Redesigning a minibinder against a Helicobacter pylori peptidyl-prolyl isomerase

The target is a peptidyl-prolyl cis-trans isomerase from Helicobacter pylori.

Target sequence: MMDPIKTYEIKEEELAKTAYATIKTNKGNIALELFYKDAPQAVSNFVTLAKEGFYNGLNFHRVIAGFVAQGGCPYGTGTGGPGHRIKCEVAHNPNKHKRGSISMAHAGRDTGGSQFFLCFVDLPHLDGEHTVFGKITSAEGLSVLDKIKQGDIIESVVFSSSL

Starting binder sequence: MADFGNSKKTAEELIRERLGEEGLKLYRNPSKAKDLARLLVEKAKSGEITNSEAAEILVALPEDPKNGFQEKAIKEYLRLAR

The two are predicted to dock like this:
């Protein structure tokens, strides 16, 4: 193991204040609901990194039409992370990989760092192997997702307690 | 890029490691994209590979805009996931 596991102690009432995210991209905005009760570590990690500006200016470095749009690598190569990893939250997570789901990328169990993917389609084979930690909340957000191509930019990620 | 994380292995390297010579034969034959997808699903169902490891291979396949091997393999993989 190269990087240490980080375990967040952010309380549920604080996570509720960041229950919704908007990923602002050069193609438009993708509004998400975050599943902070089902995947508190993945949500804590995403919120913490985003508030530190970690995702600002990063790209969707791997986009496979009809499959996934993957981003969140600090190097744009798929090889980078934030210097730590988090545990997979799959055992008590009822959320499935559906079109519009956001899920943790990793290179094996408990190796997720900063990288995530958005699902263009349902990916039921990944259920129980990757932590689904949110979903796109609107048809507008799904339309923006469909425009995402490799190299597109995450301009910023902002949060709110409600839609 | 190899998977949803930090691997730098090529499609050929991943296929050799996870599917052996059977997988390489399919990968090297342009008409066998669907057969490769079926092998991936079969190996994932048997537990020889994880579903994440199967998806890693699909992502690593070379893009071909004409009659794309990757596109055909992904479509068949998703069909069998149902």
């Amino acid at each position: 193991m190269m990087d240490p596991i980080k375990t967040y102690e952010i309380k549920e009432e604080e996570l509720a204040k960041t229950a919704y995210a908007t990923i602002k991209t050069n193609k438009g905005n993708i509004a998400l609901e975050l599943f902070y009760k089902d995947a508190p570590q993945a949500v804590s990690n995403f919120v913490t990194l985003a508030k530190e500006g970690f995702y600002n200016g990063l790209n969707f470095h791997r986009v496979i039409a009809g499959f996934v749009a993957q981003g969140g690598c600090p190097y744009g190569t798929g090889t980078g992370g934030p210097g730590h990893r988090i545990k997979c939250e799959v055992a008590h997570n009822p959320n499935k990989h559906k079109r519009g789901s956001i899920s943790m990328a990793h290179a094996g169990r408990d190796t997720g760092g900063s990288q995530f993917f958005l699902c263009f389609v349902d990916l039921p084979h990944l259920d129980g192997e990757h932590t689904v930690f949110g979903k796109i909340t609107s048809a507008e957000g799904l339309s923006v997702l469909d425009k995402i191509k490799q190299g597109d930019i995450i301009e910023s990620v902002v949060f709110s307690s409600s839609l | 890029m190899a998977d949803f994380g930090n691997s730098k292995k090529t499609a050929e390297e991943l296929i050799r490691e996870r599917l052996g010579e059977e997988g390489l034969k399919l990968y090297r034959n342009p008409s066998k994209a669907k057969d490769l997808a079926r092998l991936l699903v079969e190996k994932a169902k048997s537990g020889e590979i994880t579903n994440s490891e199967a998806a890693e291979i699909l992502v690593a396949l070379p893009e071909d805009p004409k009659n794309g091997f990757q596109e055909k393999a992904i479509k068949e993989y998703l069909r069998l996931a149902r």

All structures and binding effects described here are computed, and would need confirmation by experiment.

The first design makes the replacement G5T in the binder's N-terminal loop, where the glycine only grazes target Q70, G78, T79, H106, A107 and Q115. The prediction is that G5T probably makes no real difference to affinity. The threonine cannot be placed reliably, so its contacts are unknown. The starting binder remains the incumbent, the best design so far and the basis for further changes.

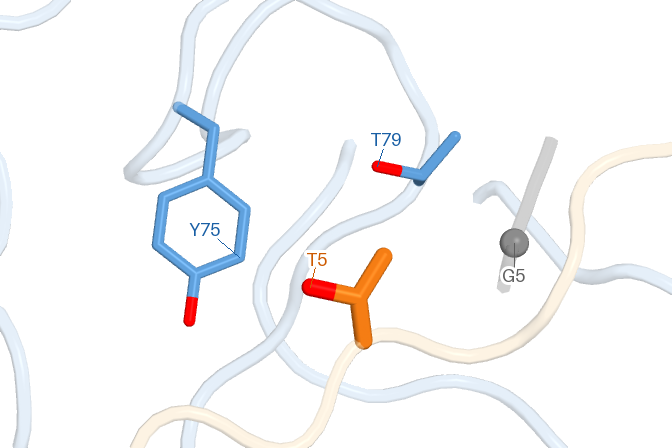
G5T near target Y75 and T79 (blue), with the old binder laid onto the new pose, the old residue gray and the new one orange. Here and below, any dashes link polar atoms that lie close in one sampled model; some don't hold up in repeat predictions, and the text doesn't count them.

Next comes N6D, at a loop asparagine that rests against target T79. The calculations indicate that it is neutral toward complex formation, and it is not kept. The aspartate finds no lasting partner and the binder shifts, so that its M1 forms a backbone hydrogen bond with target T79 and its A2 meets target H106 and G112. These gains may offset the lost contact.

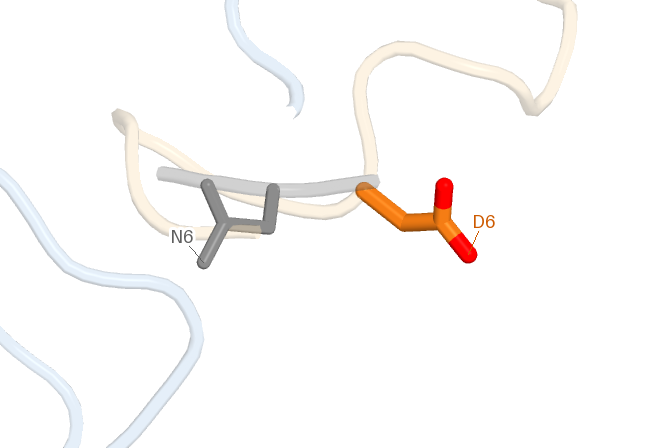
N6D, with the old binder overlaid on the new pose and no target residue near enough to draw.

N51S alters helix 4, where the asparagine lies against target H125 and E129 and hydrogen bonds to both. In the model, this variant seems to bind less strongly than the incumbent, so N51 stays. No dependable structure emerges, but serine is plausibly too short to bridge the same partners.

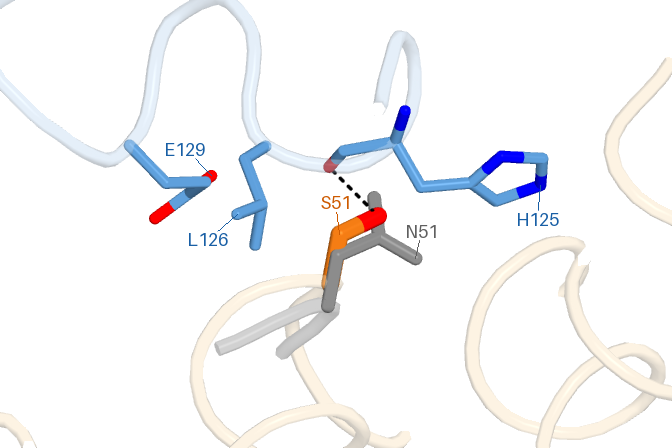
N51S beside target H125, L126 and E129.

F4L changes a loop residue that nestles among target A105, F117, L126 and H130, while its backbone hydrogen bonds to target Q70 and H106. Predicted binding holds, and the incumbent stands. Although the new pose is uncertain, the result suggests that a smaller hydrophobic side chain can serve in place of the ring.

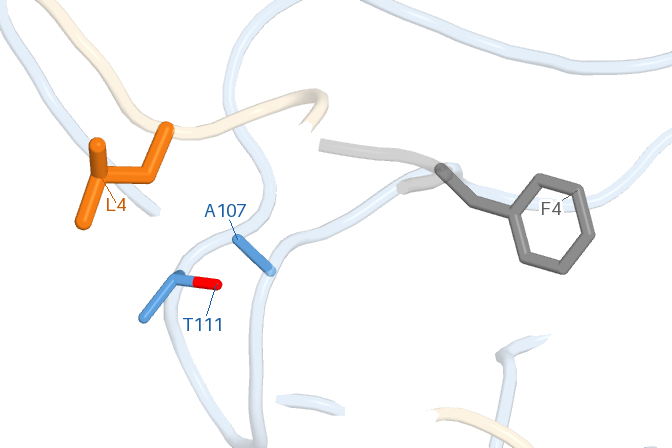
F4L near target A107 and T111, with the old binder superimposed on the new pose.

F4Q puts a polar amide in place of the same phenylalanine and its contacts around target F117 and L126. This lowers the computed affinity, and F4 is retained. The glutamine's position is unresolved. Since leucine is tolerated, the likely requirement of this largely nonpolar patch is a hydrophobic partner.

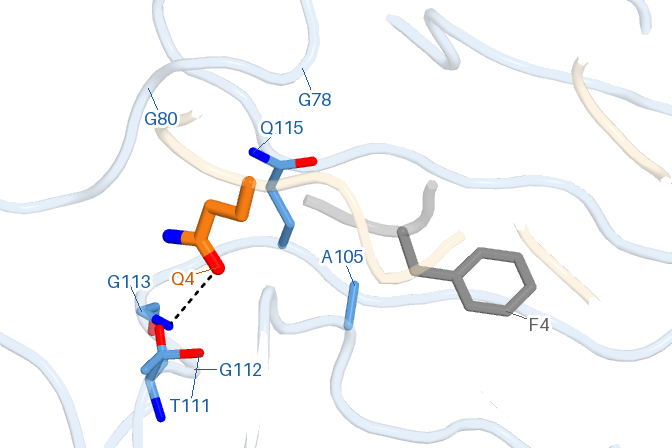
F4Q near target A105, T111 and Q115, with the old binder overlaid on the new pose.

In helix 5, L78M replaces a leucine that leans on target F67. If it is introduced, binding is expected to stay about the same, so it is not adopted. The model offers no trustworthy contacts, but flexible, nonpolar methionine may do much the same job as leucine.

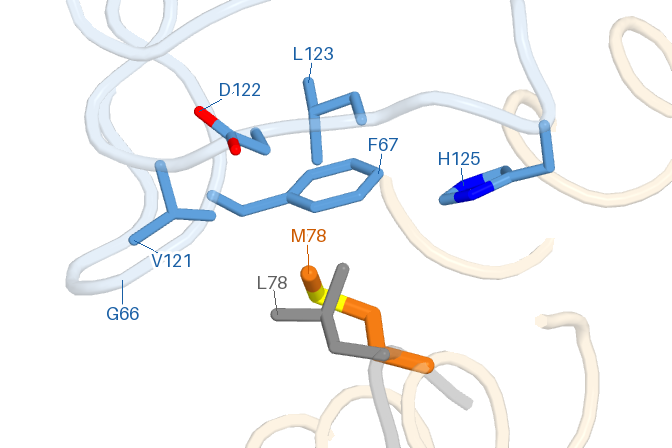
L78M among target F67, V121, L123 and H125.

L78F tries an aromatic ring at that same contact with target F67. The predicted result is a probable loss of affinity, and L78 stays. Again the geometry is uncertain. As leucine and methionine fare alike, the difficulty may be the bulk and rigidity of the ring.

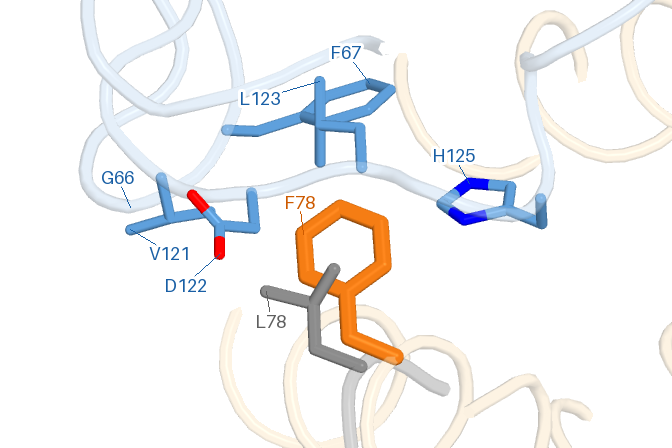
L78F among target F67, V121, L123 and H125.

Back in the N-terminal loop, D3L replaces an aspartate that touches target A107. The calculations indicate that it slightly favors complex formation, and this design becomes the incumbent. The leucine now lies against target H106. A nonpolar side chain is probably easier to withdraw from water here than a carboxylate with no salt bridge to compensate.

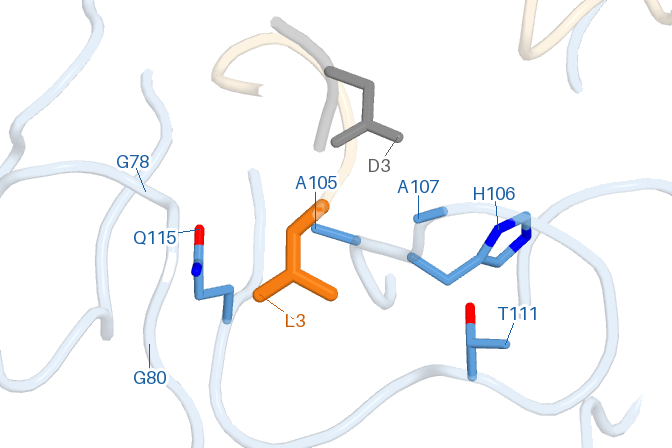
D3L near target A105, H106 and A107, with the old binder superimposed on the new pose.

The next design combines L26M and Q70R. Binder L26, in helix 2, has no persistent contact with the target, while binder Q70, in helix 5, rests on target I64. The modelled variant appears to bind more strongly than the incumbent, and both replacements are carried forward. M26 also lacks a steady partner, R70 still meets target I64, and binder N51 loses its packing against target E129. These contacts do not explain the gain, and neither replacement can be credited alone.

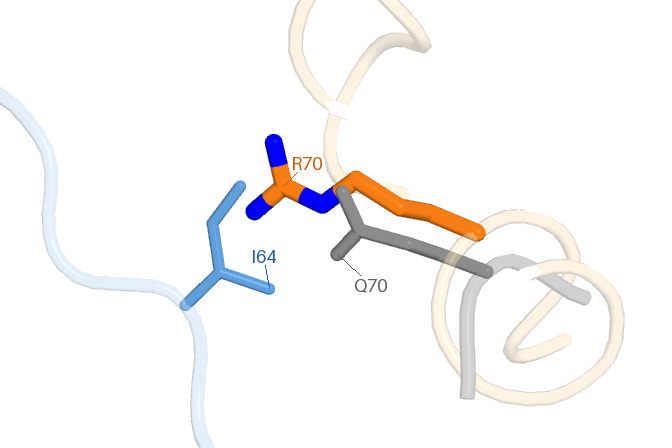
The binder's Q70R replacement beside target I64.

K66D reverses the charge of a loop residue that has no stable contact with the target. Computed binding is essentially unchanged, and K66 stays. The aspartate is likewise unengaged. Elsewhere, binder A2 gains contacts with target G112 and Q115 while binder L78 leaves target F67, changes that may cancel.

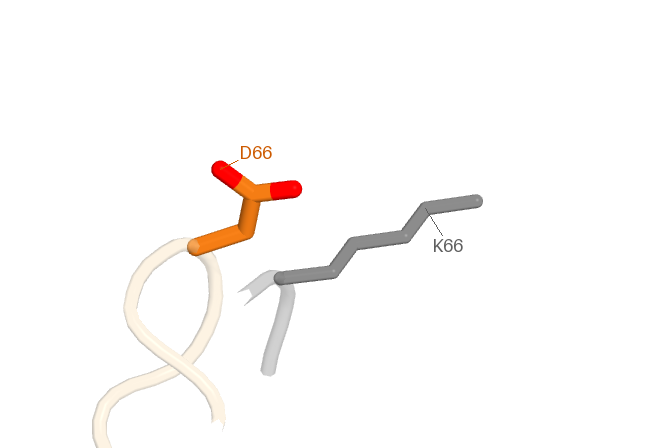
K66D, with no target residue close enough to be shown.

R70V puts a short, branched side chain where the binder's arginine lies against target I64. This raises the predicted affinity and gives a new incumbent. The valine itself only brushes target R62, but other binder residues now engage that arginine, L61 through a backbone hydrogen bond and E63 through a salt bridge. Binder I74 also reaches target I64. Removing a long, positively charged side chain may let the similarly charged R62 approach the binder's loop.

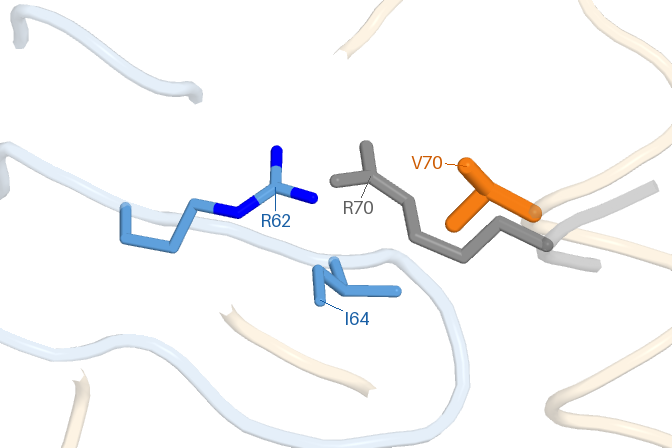
R70V beside target R62 and I64.

E63D shortens the loop glutamate that both lies along target R62 and forms the salt bridge with it. With this replacement, binding is expected to improve, and the design becomes the incumbent. The aspartate keeps the salt bridge without the packing, while target I64 exchanges contact with binder V59 for contact with binder V70. A shorter acid has less freedom to lose on pairing, which may account for the gain.

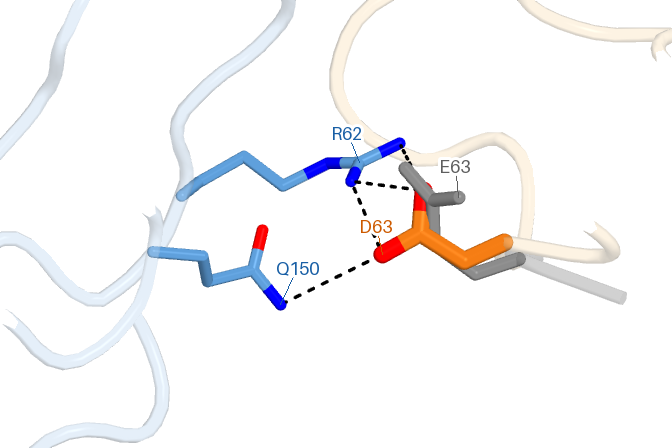
E63D near target R62 and Q150.

G5N adds a side chain to the loop glycine, whose backbone now hydrogen bonds to target Q115. The prediction points to a loss in affinity, so G5 is kept. The asparagine makes backbone hydrogen bonds with target H106 and A107 and also bonds to Q115, and binder M1 and A2 gain contacts. However, binder F4 parts from target F117, binder K8 from target T79, and binder D63 loses its salt bridge to target R62. The new local bonds apparently cost more valuable interactions elsewhere.

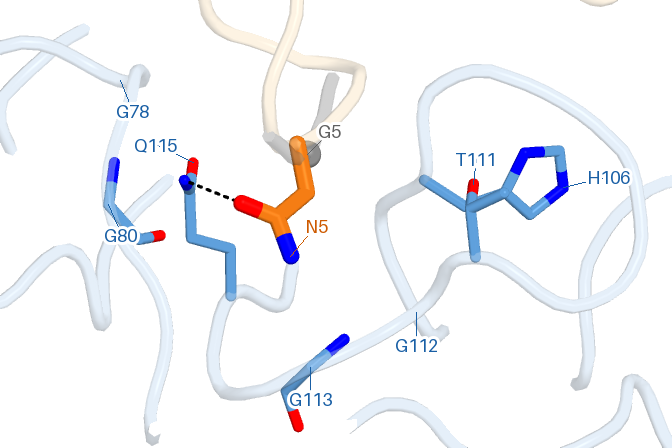
G5N near target H106, T111 and Q115.

Another design pairs K8L with S52H. Binder K8, in the loop, touches target T79, and binder S52, in helix 4, sits against target E129 and H130 and hydrogen bonds to both. The calculations indicate that the pair strongly disfavors complex formation, and neither is kept. No reliable pose is available. Histidine may crowd a site suited to serine, but the loss cannot be assigned to either replacement alone.

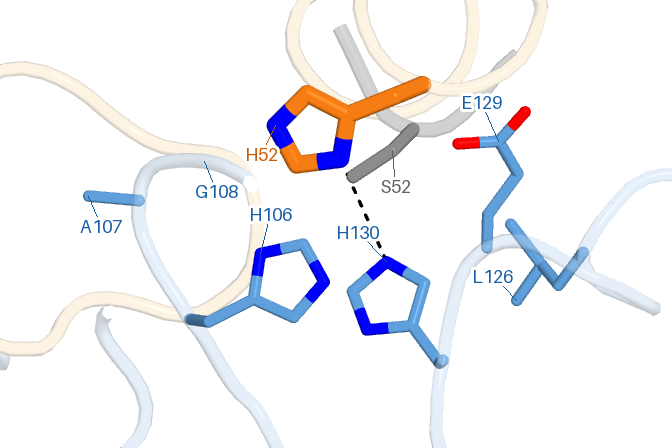
S52H near target H106, L126, E129 and H130.

The best design overall carries D3L, L26M, E63D and Q70V, the last reached by way of arginine. It is predicted to bind far better than the starting binder, and its interface is modelled with moderate confidence.

Final binder sequence: MALFGNSKKTAEELIRERLGEEGLKMYRNPSKAKDLARLLVEKAKSGEITNSEAAEILVALPDDPKNGFVEKAIKEYLRLAR

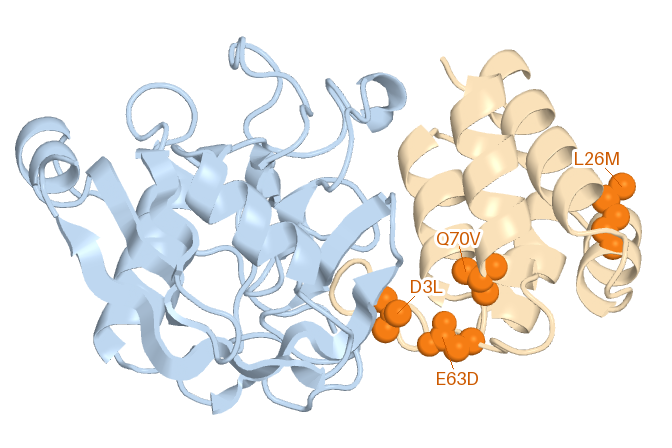
The whole final complex, with the target pale blue, the binder pale orange and the side chains that differ from the start as orange spheres.

Against this target, the predictions favor hydrophobic side chains in the binder's N-terminal loop: phenylalanine at position 4, facing target F117 and H130, with leucine an acceptable substitute, and, by a slight margin, leucine at position 3. In helix 4 they favor keeping the compact polar residues N51 and S52, which hydrogen bond to target H125, E129 and H130. Binder V59, V70, I74 and L78 cover target I64 and F67 with aliphatic side chains, while binder Y77 and A81 meet target H125. Target R62 appears best served by the backbones of binder V59 and L61, a short acid at position 63 and a small, uncharged side chain at position 70.

The predictions argue against glutamine at binder position 4, asparagine at 5, serine at 51, phenylalanine at 78 and the combination of K8L with S52H. They also warn against adding hydrogen bonds in the N-terminal loop at the expense of the packing against target F117 and the salt bridge to target R62.